Mutating an antibody Fv against the DRBM domain of ribonuclease 3

The target was the DRBM domain of ribonuclease 3 from Ehrlichia chaffeensis.

Target sequence: DAKTILQELVQGKRLPAPAYHTIDKSGPDHNPTFTVEVRIPSYQAIQATGHNKKLAEQKAASLMLNQIHN

Starting Fv, numbered sequentially along the heavy chain (HC) and the light chain (LC): VH: QVQLQQSGPRLVRPSQTLSLTCAISGDSVSSSTSAWSWIRQSPSRGLEWLGRTYVQNGWWNDYAVSVKSRITVNPDTSRNQFTLQLNSVTPEDTALYYCARELGDGDPVNGAFDYWGQGTLVTVSS VL: QSALTQPASVSGSPGQSITISCTGTSSGGGGRYLVSWYQQHPDKAPKVLLYEVSKRPSGVSSRFSGSKSGNTASLTISGLQAEDQADYHCSSLQSGGIVVFGGGTKLTVL

Modelled complex:
Amino acid sequence: DAKTILQELVQGKRLPAPAYHTIDKSGPDHNPTFTVEVRIPSYQAIQATGHNKKLAEQKAASLMLNQIHN
Amino acid sequence: QVQLQQSGPRLVRPSQTLSLTCAISGDSVSSSTSAWSWIRQSPSRGLEWLGRTYVQNGWWNDYAVSVKSRITVNPDTSRNQFTLQLNSVTPEDTALYYCARELGDGDPVNGAFDYWGQGTLVTVSS
Amino acid sequence: QSALTQPASVSGSPGQSITISCTGTSSGGGGRYLVSWYQQHPDKAPKVLLYEVSKRPSGVSSRFSGSKSGNTASLTISGLQAEDQADYHCSSLQSGGIVVFGGGTKLTVL
């Protein structure tokens, strides 16, 4: 998955593992939307949303992979 | 029960470095579920978060933009404490300084502080 | 600007409910995301009342509740009591892990 791919990529660059932080929770308690930020040293942090933290993290990782490849 | 005990000088001259220490009991500075912050309070600026240190697959630091060029927050795992160093102080750095634990709920960075030290009033004056 | 705006003061009588607002000044990276609320009595450190907008830590009265709509978070104190007279602060976790506090609100219980 995207998180695993991102972790392997940064380890190959001798960088620390990515850090993920929840920065928003919105919507009703029974159907919340989470916003997560992924951080890697020297790269601009990237945010993504999802219905749970795990999904938001996967989306953030996918967007970060796109940033690194560009 | 988590307790935070602060120590350090109360008077610092302009241009010098302000150094404070926060000793932790009831928790570990290297806990992967908590972060450790310095926050100050003054009549003119209210509460102002300065920075944190935490562990998430390695050590991280985050610093407020206003002090980023002058601040270092360091953990000391052997003494179970963390420190604040603020360089090149001016009288505008006069404030009541607190250390605080950032409330963890699986993510050490949460923006909420559930345990606070006793506070150290630091005066920056000639 | 990443500032959080709170009213300077609010007042209420025992038994009433009051609401304190905390509004972000930016819709971009400076808005409020995870909001926390603190009570501070004179000469004491702040005490967390709510985190993640509406969650109460163990030991905090259910009279304190929180909500968020758009860029505004609200702390509601129901059944106001004399000991609720204090300063109240909000904070938010913003992009890059930055934490910002509001200017504080002095609550007077009449």
């Amino acid at each position: 998955d995207a998180k695993t791919i991102l972790q392997e990529l940064v380890q190959g660059k001798r960088l620390p593992a990515p850090a993920y932080h929840t920065i928003d929770k919105s919507g009703p308690d029974h159907n919340p939307t989470f916003t997560v930020e992924v951080r890697i040293p020297s790269y601009q942090a990237i945010q993504a949303t999802g219905h749970n933290k795990k999904l938001a993290e996967q989306k953030a990782a996918s967007l970060m992979l796109n940033q690194i490849h560009n | 029960q988590v307790q935070l005990q602060q120590s350090g000088p109360r008077l610092v001259r302009p241009s010098q470095t302000l150094s404070l220490t926060c000793a932790i009991s009831g928790d570990s500075v290297s806990s992967s579920t908590s972060a450790w912050s310095w926050i100050r309070q003054s009549p003119s600026r209210g509460l102002e978060w300065l920075g944190r240190t935490y562990v998430q697959n390695g050590w991280w630091n985050d610093y407020a933009v206003s002090v980023k060029s002058r601040i270092t927050v360091n953990p000391d795992t052997s003494r179970n404490q963390f420190t604040l160093q603020l360089n090149s102080v001016t009288p505008e750095d006069t404030a009541l300084y607190y250390c605080a634990r950032e409330l963890g709920d699986g993510d050490p960075v949460n923006g909420a502080f559930d345990y606070w030290g006793q506070g150290t009033l630091v005066t920056v004056s000639s | 600007q990443s500032a959080l705006t709170q009213p300077a003061s609010v007042s209420g009588s025992p038994g009433q409910s009051i609401t304190i607002s905390c509004t972000g000044t930016s819709s971009g990276g400076g808005g409020r995301y995870l909001v926390s609320w603190y009570q501070q009595h004179p000469d004491k450190a702040p005490k967390v009342l709510l985190y993640e907008v509406s969650k109460r830590p163990s030991g905090v009265s259910s009279r304190f509740s929180g909500s968020k709509s758009g860029n505004t978070a609200s702390l509601t104190i129901s059944g106001l009591q004399a000991e609720d007279q204090a300063d109240y602060h909000c904070s938010s976790l913003q992009s890059g892990g930055i934490v910002v506090f509001g200017g504080g609100t002095k609550l007077t219980v009449l």

All structures and effects on binding described here were computed predictions, and none was measured.

The first variant, HC D107K in CDR-H3, underperformed the starting design in silico. The aspartate had rested against target H21 and hydrogen-bonded to both that histidine and the backbone of target T22. With lysine, the Fv could not be placed reliably on the target. A longer, positively charged side chain probably could not replace those polar contacts.

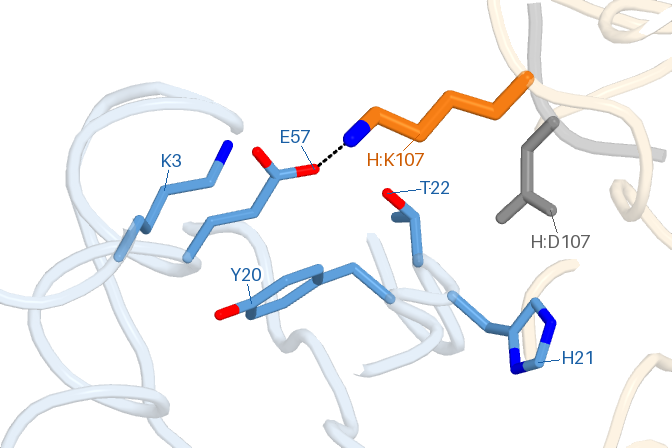
HC D107K near target K3, Y20, H21, T22 and E57, with the old side chain in gray, the new one in orange and target residues in blue. The close-ups each come from a single predicted structure, whose polar contacts are dashed; the discussion ignores those that don't recur across predictions.

HC W60T in CDR-H2 was paired with LC Y33F in CDR-L1, and the variant came out about level with the start. The tryptophan had covered target A19, R39, I40 and P41, whereas threonine made no lasting contact. LC Y33 had packed on target I23 and D24, while F33 hydrogen-bonded to D24 through its backbone.

Elsewhere, HC Q56 left target A19, and HC D107 lost target H21 and came near the like charge of target E57. LC R32 gained packing on target D24 and a hydrogen bond to target Q47, which may have offset the losses. The start remained the working design.

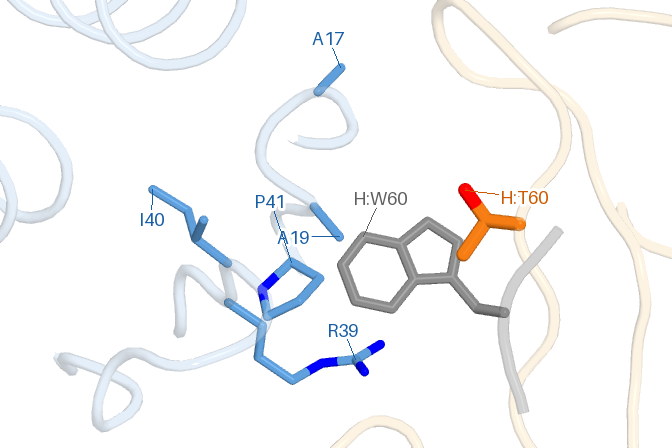
HC W60T with target A17, A19, R39, I40 and P41.

Combining HC W60F with LC L34V gave a variant that underperformed in silico. No dependable complex emerged, so the new contacts were unknown. Both mutations shrank a hydrophobic side chain, one over the target patch around A19 and P41, the other against target I23 and D24. Poorer packing was a plausible cause, but neither mutation could be singled out.

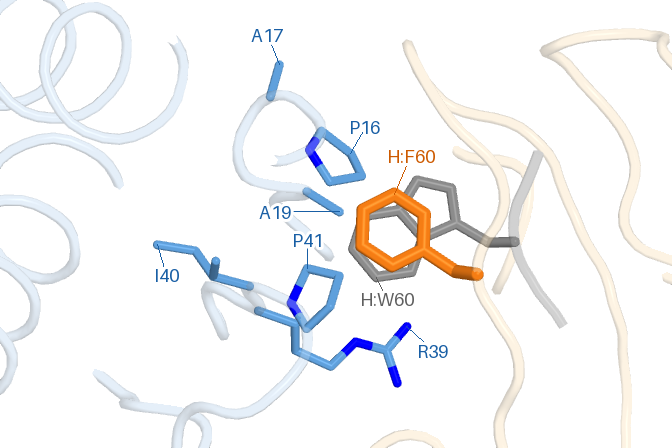
HC W60F beside target P16, A17, A19, R39, I40 and P41.

LC G97D, in CDR-L3, underperformed the working design in the calculation. The glycine had only grazed target E37 and R39, and the aspartate variant had no well-defined binding mode. The added side chain may have crowded this spot or disturbed a loop shape that depended on glycine.

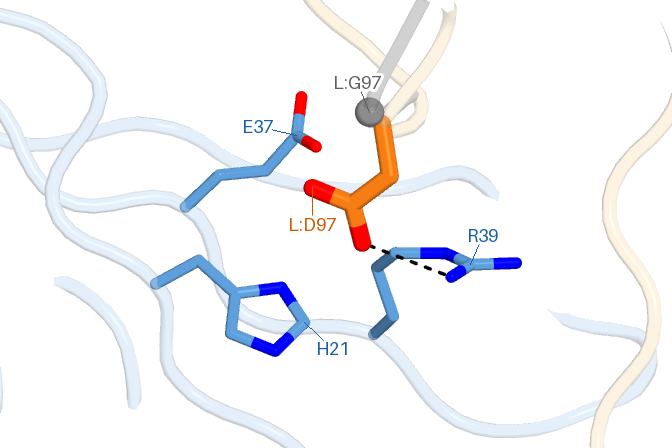
LC G97D near target H21, E37 and R39.

The next variant carried HC N110D and LC L34F, and it outperformed the start in silico by a wide margin. HC position 110, in CDR-H3, had no persistent target contact before or after. LC F34 kept the leucine's backbone-to-backbone hydrogen bond with target I23 and extended its packing from target I23 and D24 to T22. Its neighbor LC Y33 gained a hydrogen bond to target Q47.

A flat ring can cover more of an exposed strand than leucine can, which offered an explanation, although this variant did not separate the two mutations. Both entered the working design.

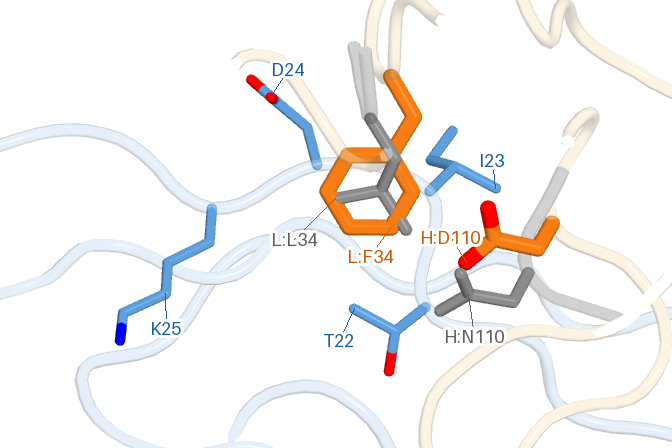
LC L34F and HC N110D, shown with target T22, I23, D24 and K25.

Against that new working design, HC W60D underperformed in silico. Aspartate kept none of the tryptophan's packing and formed no stable salt bridge with target R39, despite its opposite charge. HC Q56 also lost its contact with target A19. The close approach of like charges between HC R52 and target R39 disappeared, but that apparently did not make up for the uncovered patch.

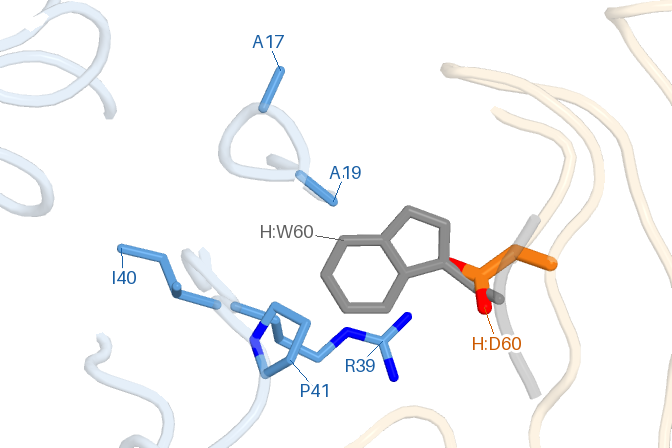
HC W60D and target residues A17, A19, R39, I40 and P41.

HC Y54N, in CDR-H2, left predicted binding essentially unchanged. The tyrosine had lain against target H21 and hydrogen-bonded to target H21 and R39, while the shorter asparagine held no steady contact. The bond from HC Q56 to the target Y20 backbone and the packing of HC W60 on target I40 also went. Relief of the repulsion between HC R52 and target R39 may have compensated, but the contacts did not clearly explain the tie. The tyrosine was retained.

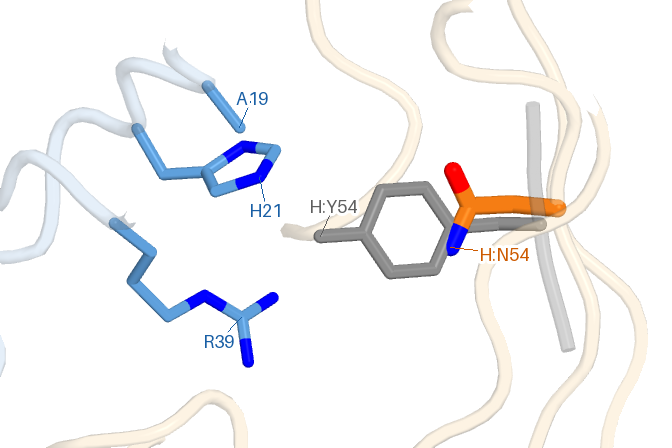
HC Y54N with target A19, H21 and R39.

With LC G96A, in CDR-L3, the variant outperformed the working design in silico. The glycine backbone had hydrogen-bonded to target E37 and R39, and alanine kept only the bond to E37, so no new contact accounted for the gain. Alanine restricts backbone motion and may have steadied the loop. The mutation was carried forward.

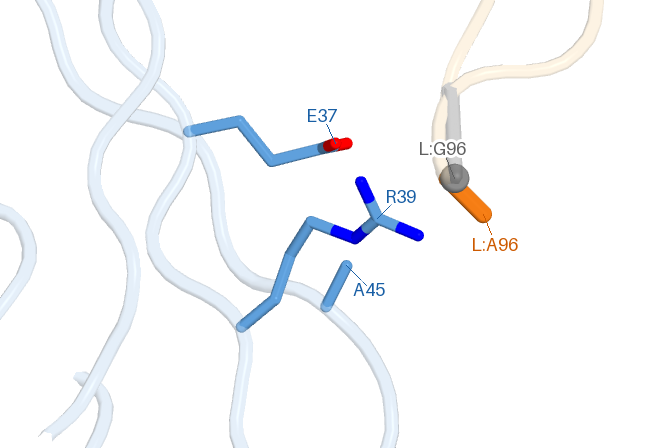
LC G96A beside target E37, R39 and A45.

HC D107P underperformed heavily in silico. Proline merely brushed target Y20, giving up the aspartate's hold on target H21 and the T22 backbone. HC Y54 lost its hydrogen bond to target H21, and LC Y33 came off target D24. HC D105 gained a salt bridge to target K53, and HC R52 moved clear of target R39, but the net effect suggested that the side-chain hydrogen bonds at HC position 107 mattered more. Proline may also have reshaped the loop.

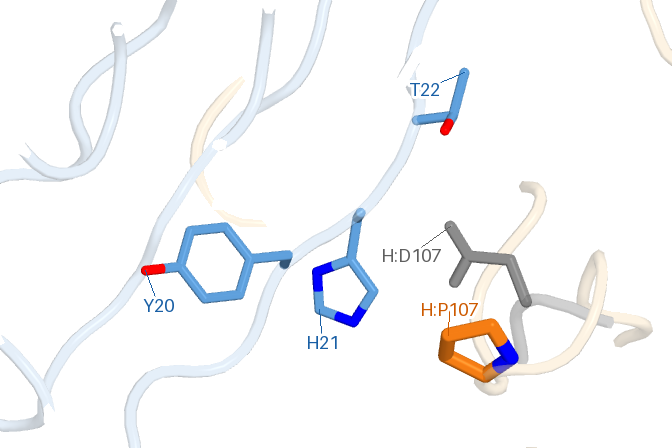
HC D107P near target Y20, H21 and T22.

A variant with LC G97R underperformed the working design by a large computed margin. Where glycine had sat lightly against target E37 and R39, arginine gave no trustworthy arrangement of the complex. Since both charges had now done poorly here, limited space or backbone geometry seemed a likelier cause than charge alone.

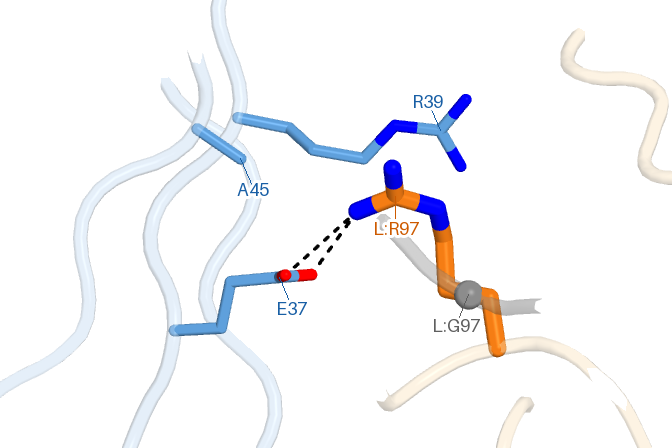
LC G97R with target E37, R39 and A45.

LC F34M strongly underperformed in silico. In the working design, the phenylalanine spanned target T22, I23, D24 and K25. Methionine touched only I23 and lost the backbone hydrogen bond to it, and LC Y33 no longer bonded to target Q47. A flexible hydrophobic chain appeared to be a poor substitute for a broad ring on this strand.

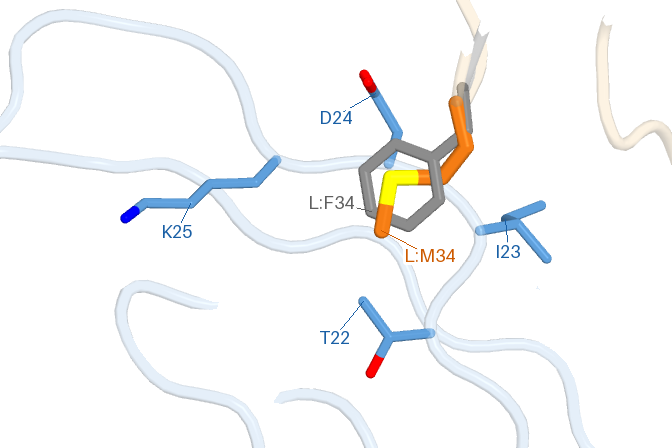
LC F34M alongside target T22, I23, D24 and K25.

HC V109P and LC A96Q were introduced together, and the pair underperformed markedly in silico. Their own contacts were preserved: proline packed on target H21 as valine had, and glutamine kept the backbone hydrogen bond to target E37. However, HC D107 lost its hydrogen bond to target H21 and LC Y33 its packing on target D24, while HC R52 drew away from target R39. Altered loop geometry may have displaced these residues, and either mutation could have been responsible.

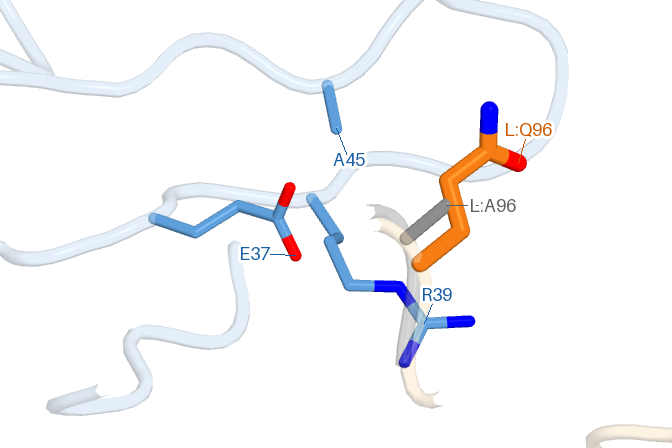
LC A96Q near target E37, R39 and A45.

Next came LC G97W, which greatly underperformed the working design in silico. The glycine's glancing contact with target E37 and R39 gave way to a complex too uncertain to interpret. Acidic, basic and aromatic replacements had all fared worse, consistent with a site that needed glycine's small size or flexibility.

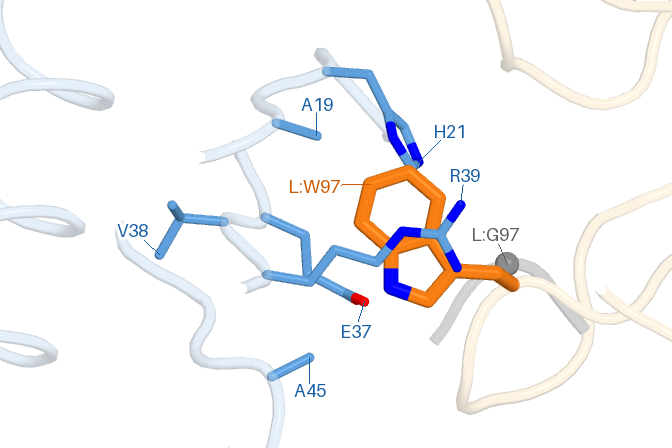
LC G97W among target A19, H21, E37, V38, R39 and A45.

The combination of HC Q56M and LC F34M underperformed by a wide margin in the prediction. In CDR-H2, HC M56 kept the packing on target A19 and added target H21, but lost the glutamine's hydrogen bond to the target Y20 backbone. LC M34 this time retained the backbone bond with target I23 and packed on I23 and D24, yet missed T22 and K25. Because LC F34M alone had already been very costly, the effect of HC Q56M remained unclear.

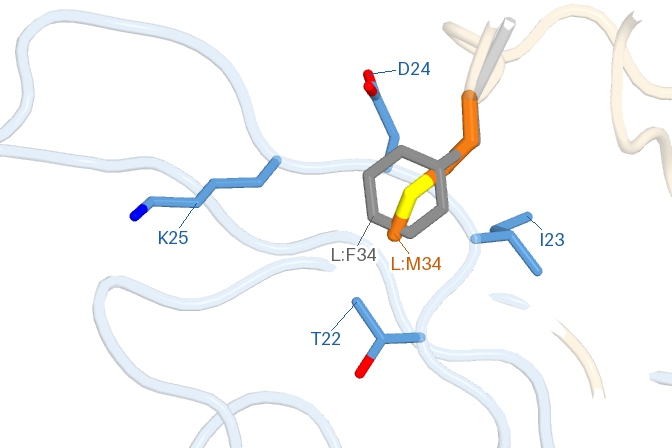
LC F34M with the target stretch from T22 to K25.

HC W60H underperformed severely in silico. Histidine only skimmed target A17 and A19, where tryptophan had reached across A19, R39, I40 and P41. LC Y33 also lost its packing on target D24. The smaller, more polar ring presumably could not cover the nonpolar surface that the indole had buried.

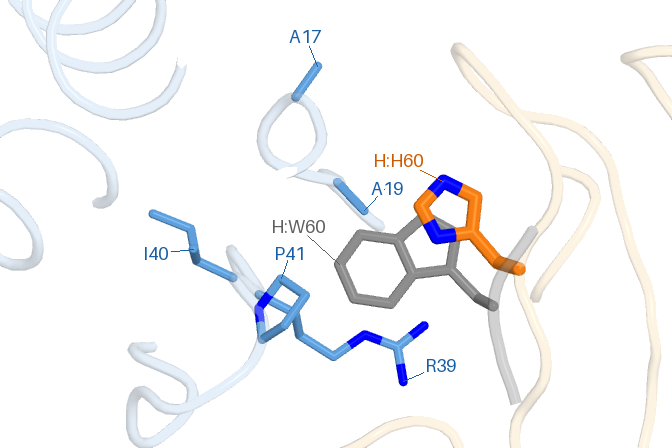
HC W60H beside target A17, A19, R39, I40 and P41.

LC F34L restored the original leucine, and the variant substantially underperformed the working design in silico. Leucine kept the backbone bond with target I23 and the packing on I23 and D24, but did not reach T22 or K25. LC Y33 lost its contacts with target D24 and Q47. As HC D110 was still present, this reversion isolated the phenylalanine as a major contributor to predicted binding, while leaving the value of HC N110D unsettled.

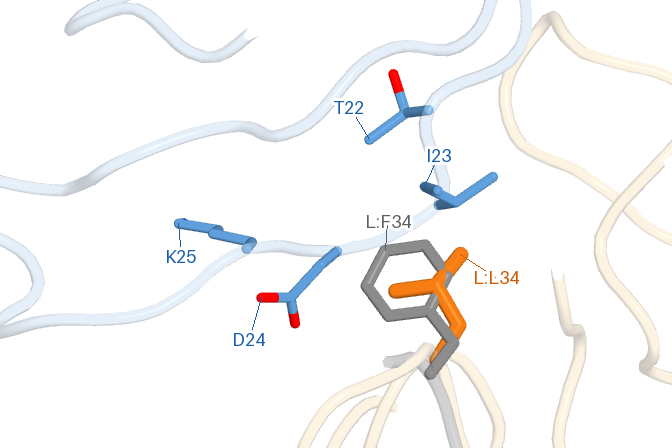
LC F34L alongside target T22, I23, D24 and K25.

LC R32N, in CDR-L1, outperformed the working design in silico. Arginine had made only marginal contact with target D24, and asparagine had no consistent partner. The adjacent LC Y33 gained packing on target T35 and lost its hydrogen bond to target Q47. The benefit may therefore have been indirect, through a better seating of that tyrosine, though the contacts did not establish this. The mutation was kept.

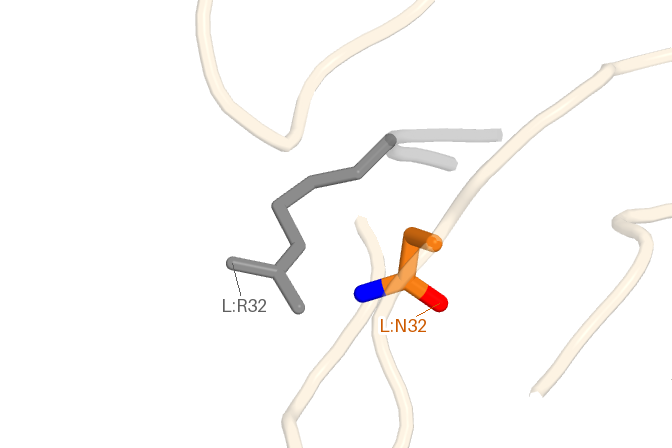
LC R32N, with no target residue close enough to be drawn.

The best design carried HC N110D with LC R32N, L34F and G96A. It far outperformed the start in silico, and its interface was predicted with confidence.

Final sequence: VH: QVQLQQSGPRLVRPSQTLSLTCAISGDSVSSSTSAWSWIRQSPSRGLEWLGRTYVQNGWWNDYAVSVKSRITVNPDTSRNQFTLQLNSVTPEDTALYYCARELGDGDPVDGAFDYWGQGTLVTVSS VL: QSALTQPASVSGSPGQSITISCTGTSSGGGGNYFVSWYQQHPDKAPKVLLYEVSKRPSGVSSRFSGSKSGNTASLTISGLQAEDQADYHCSSLQSAGIVVFGGGTKLTVL

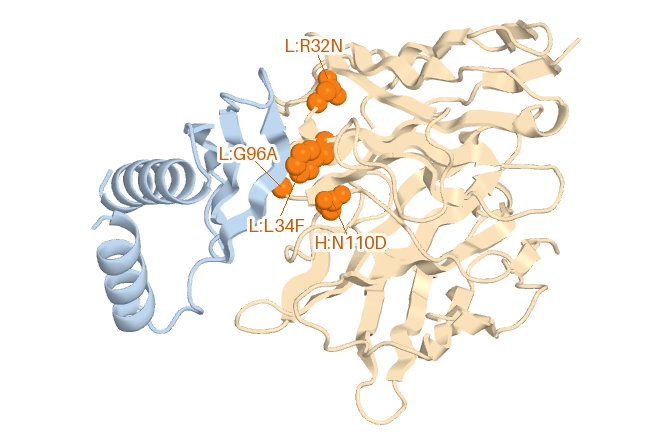
The whole final complex, with the target in pale blue, the binder in pale orange and the side chains that differ from the start as orange spheres.

For this target, the predictions favored broad aromatic side chains on two patches. At LC position 34, phenylalanine covered the target strand from T22 to K25 and paired its backbone with target I23, doing much better than leucine or methionine. At HC position 60, tryptophan covered target A19 and R39 to P41. Its replacements did worse, except for threonine combined with LC Y33F, where other contacts rearranged. Between the patches, aspartate was preferred over lysine or proline at HC position 107, where it hydrogen-bonded to target H21 and the T22 backbone.

Near target E37 and R39, the predictions favored small residues in CDR-L3, with alanine at LC position 96 and glycine at 97. Asparagine was preferred over arginine at the peripheral LC position 32. Salt bridges from HC D62 to target R39 and from LC K68 to target D24 were present at the start and the end but were never tested, and HC Y54 tolerated asparagine despite its contacts. The changes to avoid, on this computed evidence, were shrinking the two aromatic anchors, removing the carboxylate at HC position 107, and placing a charged or bulky side chain at LC position 97.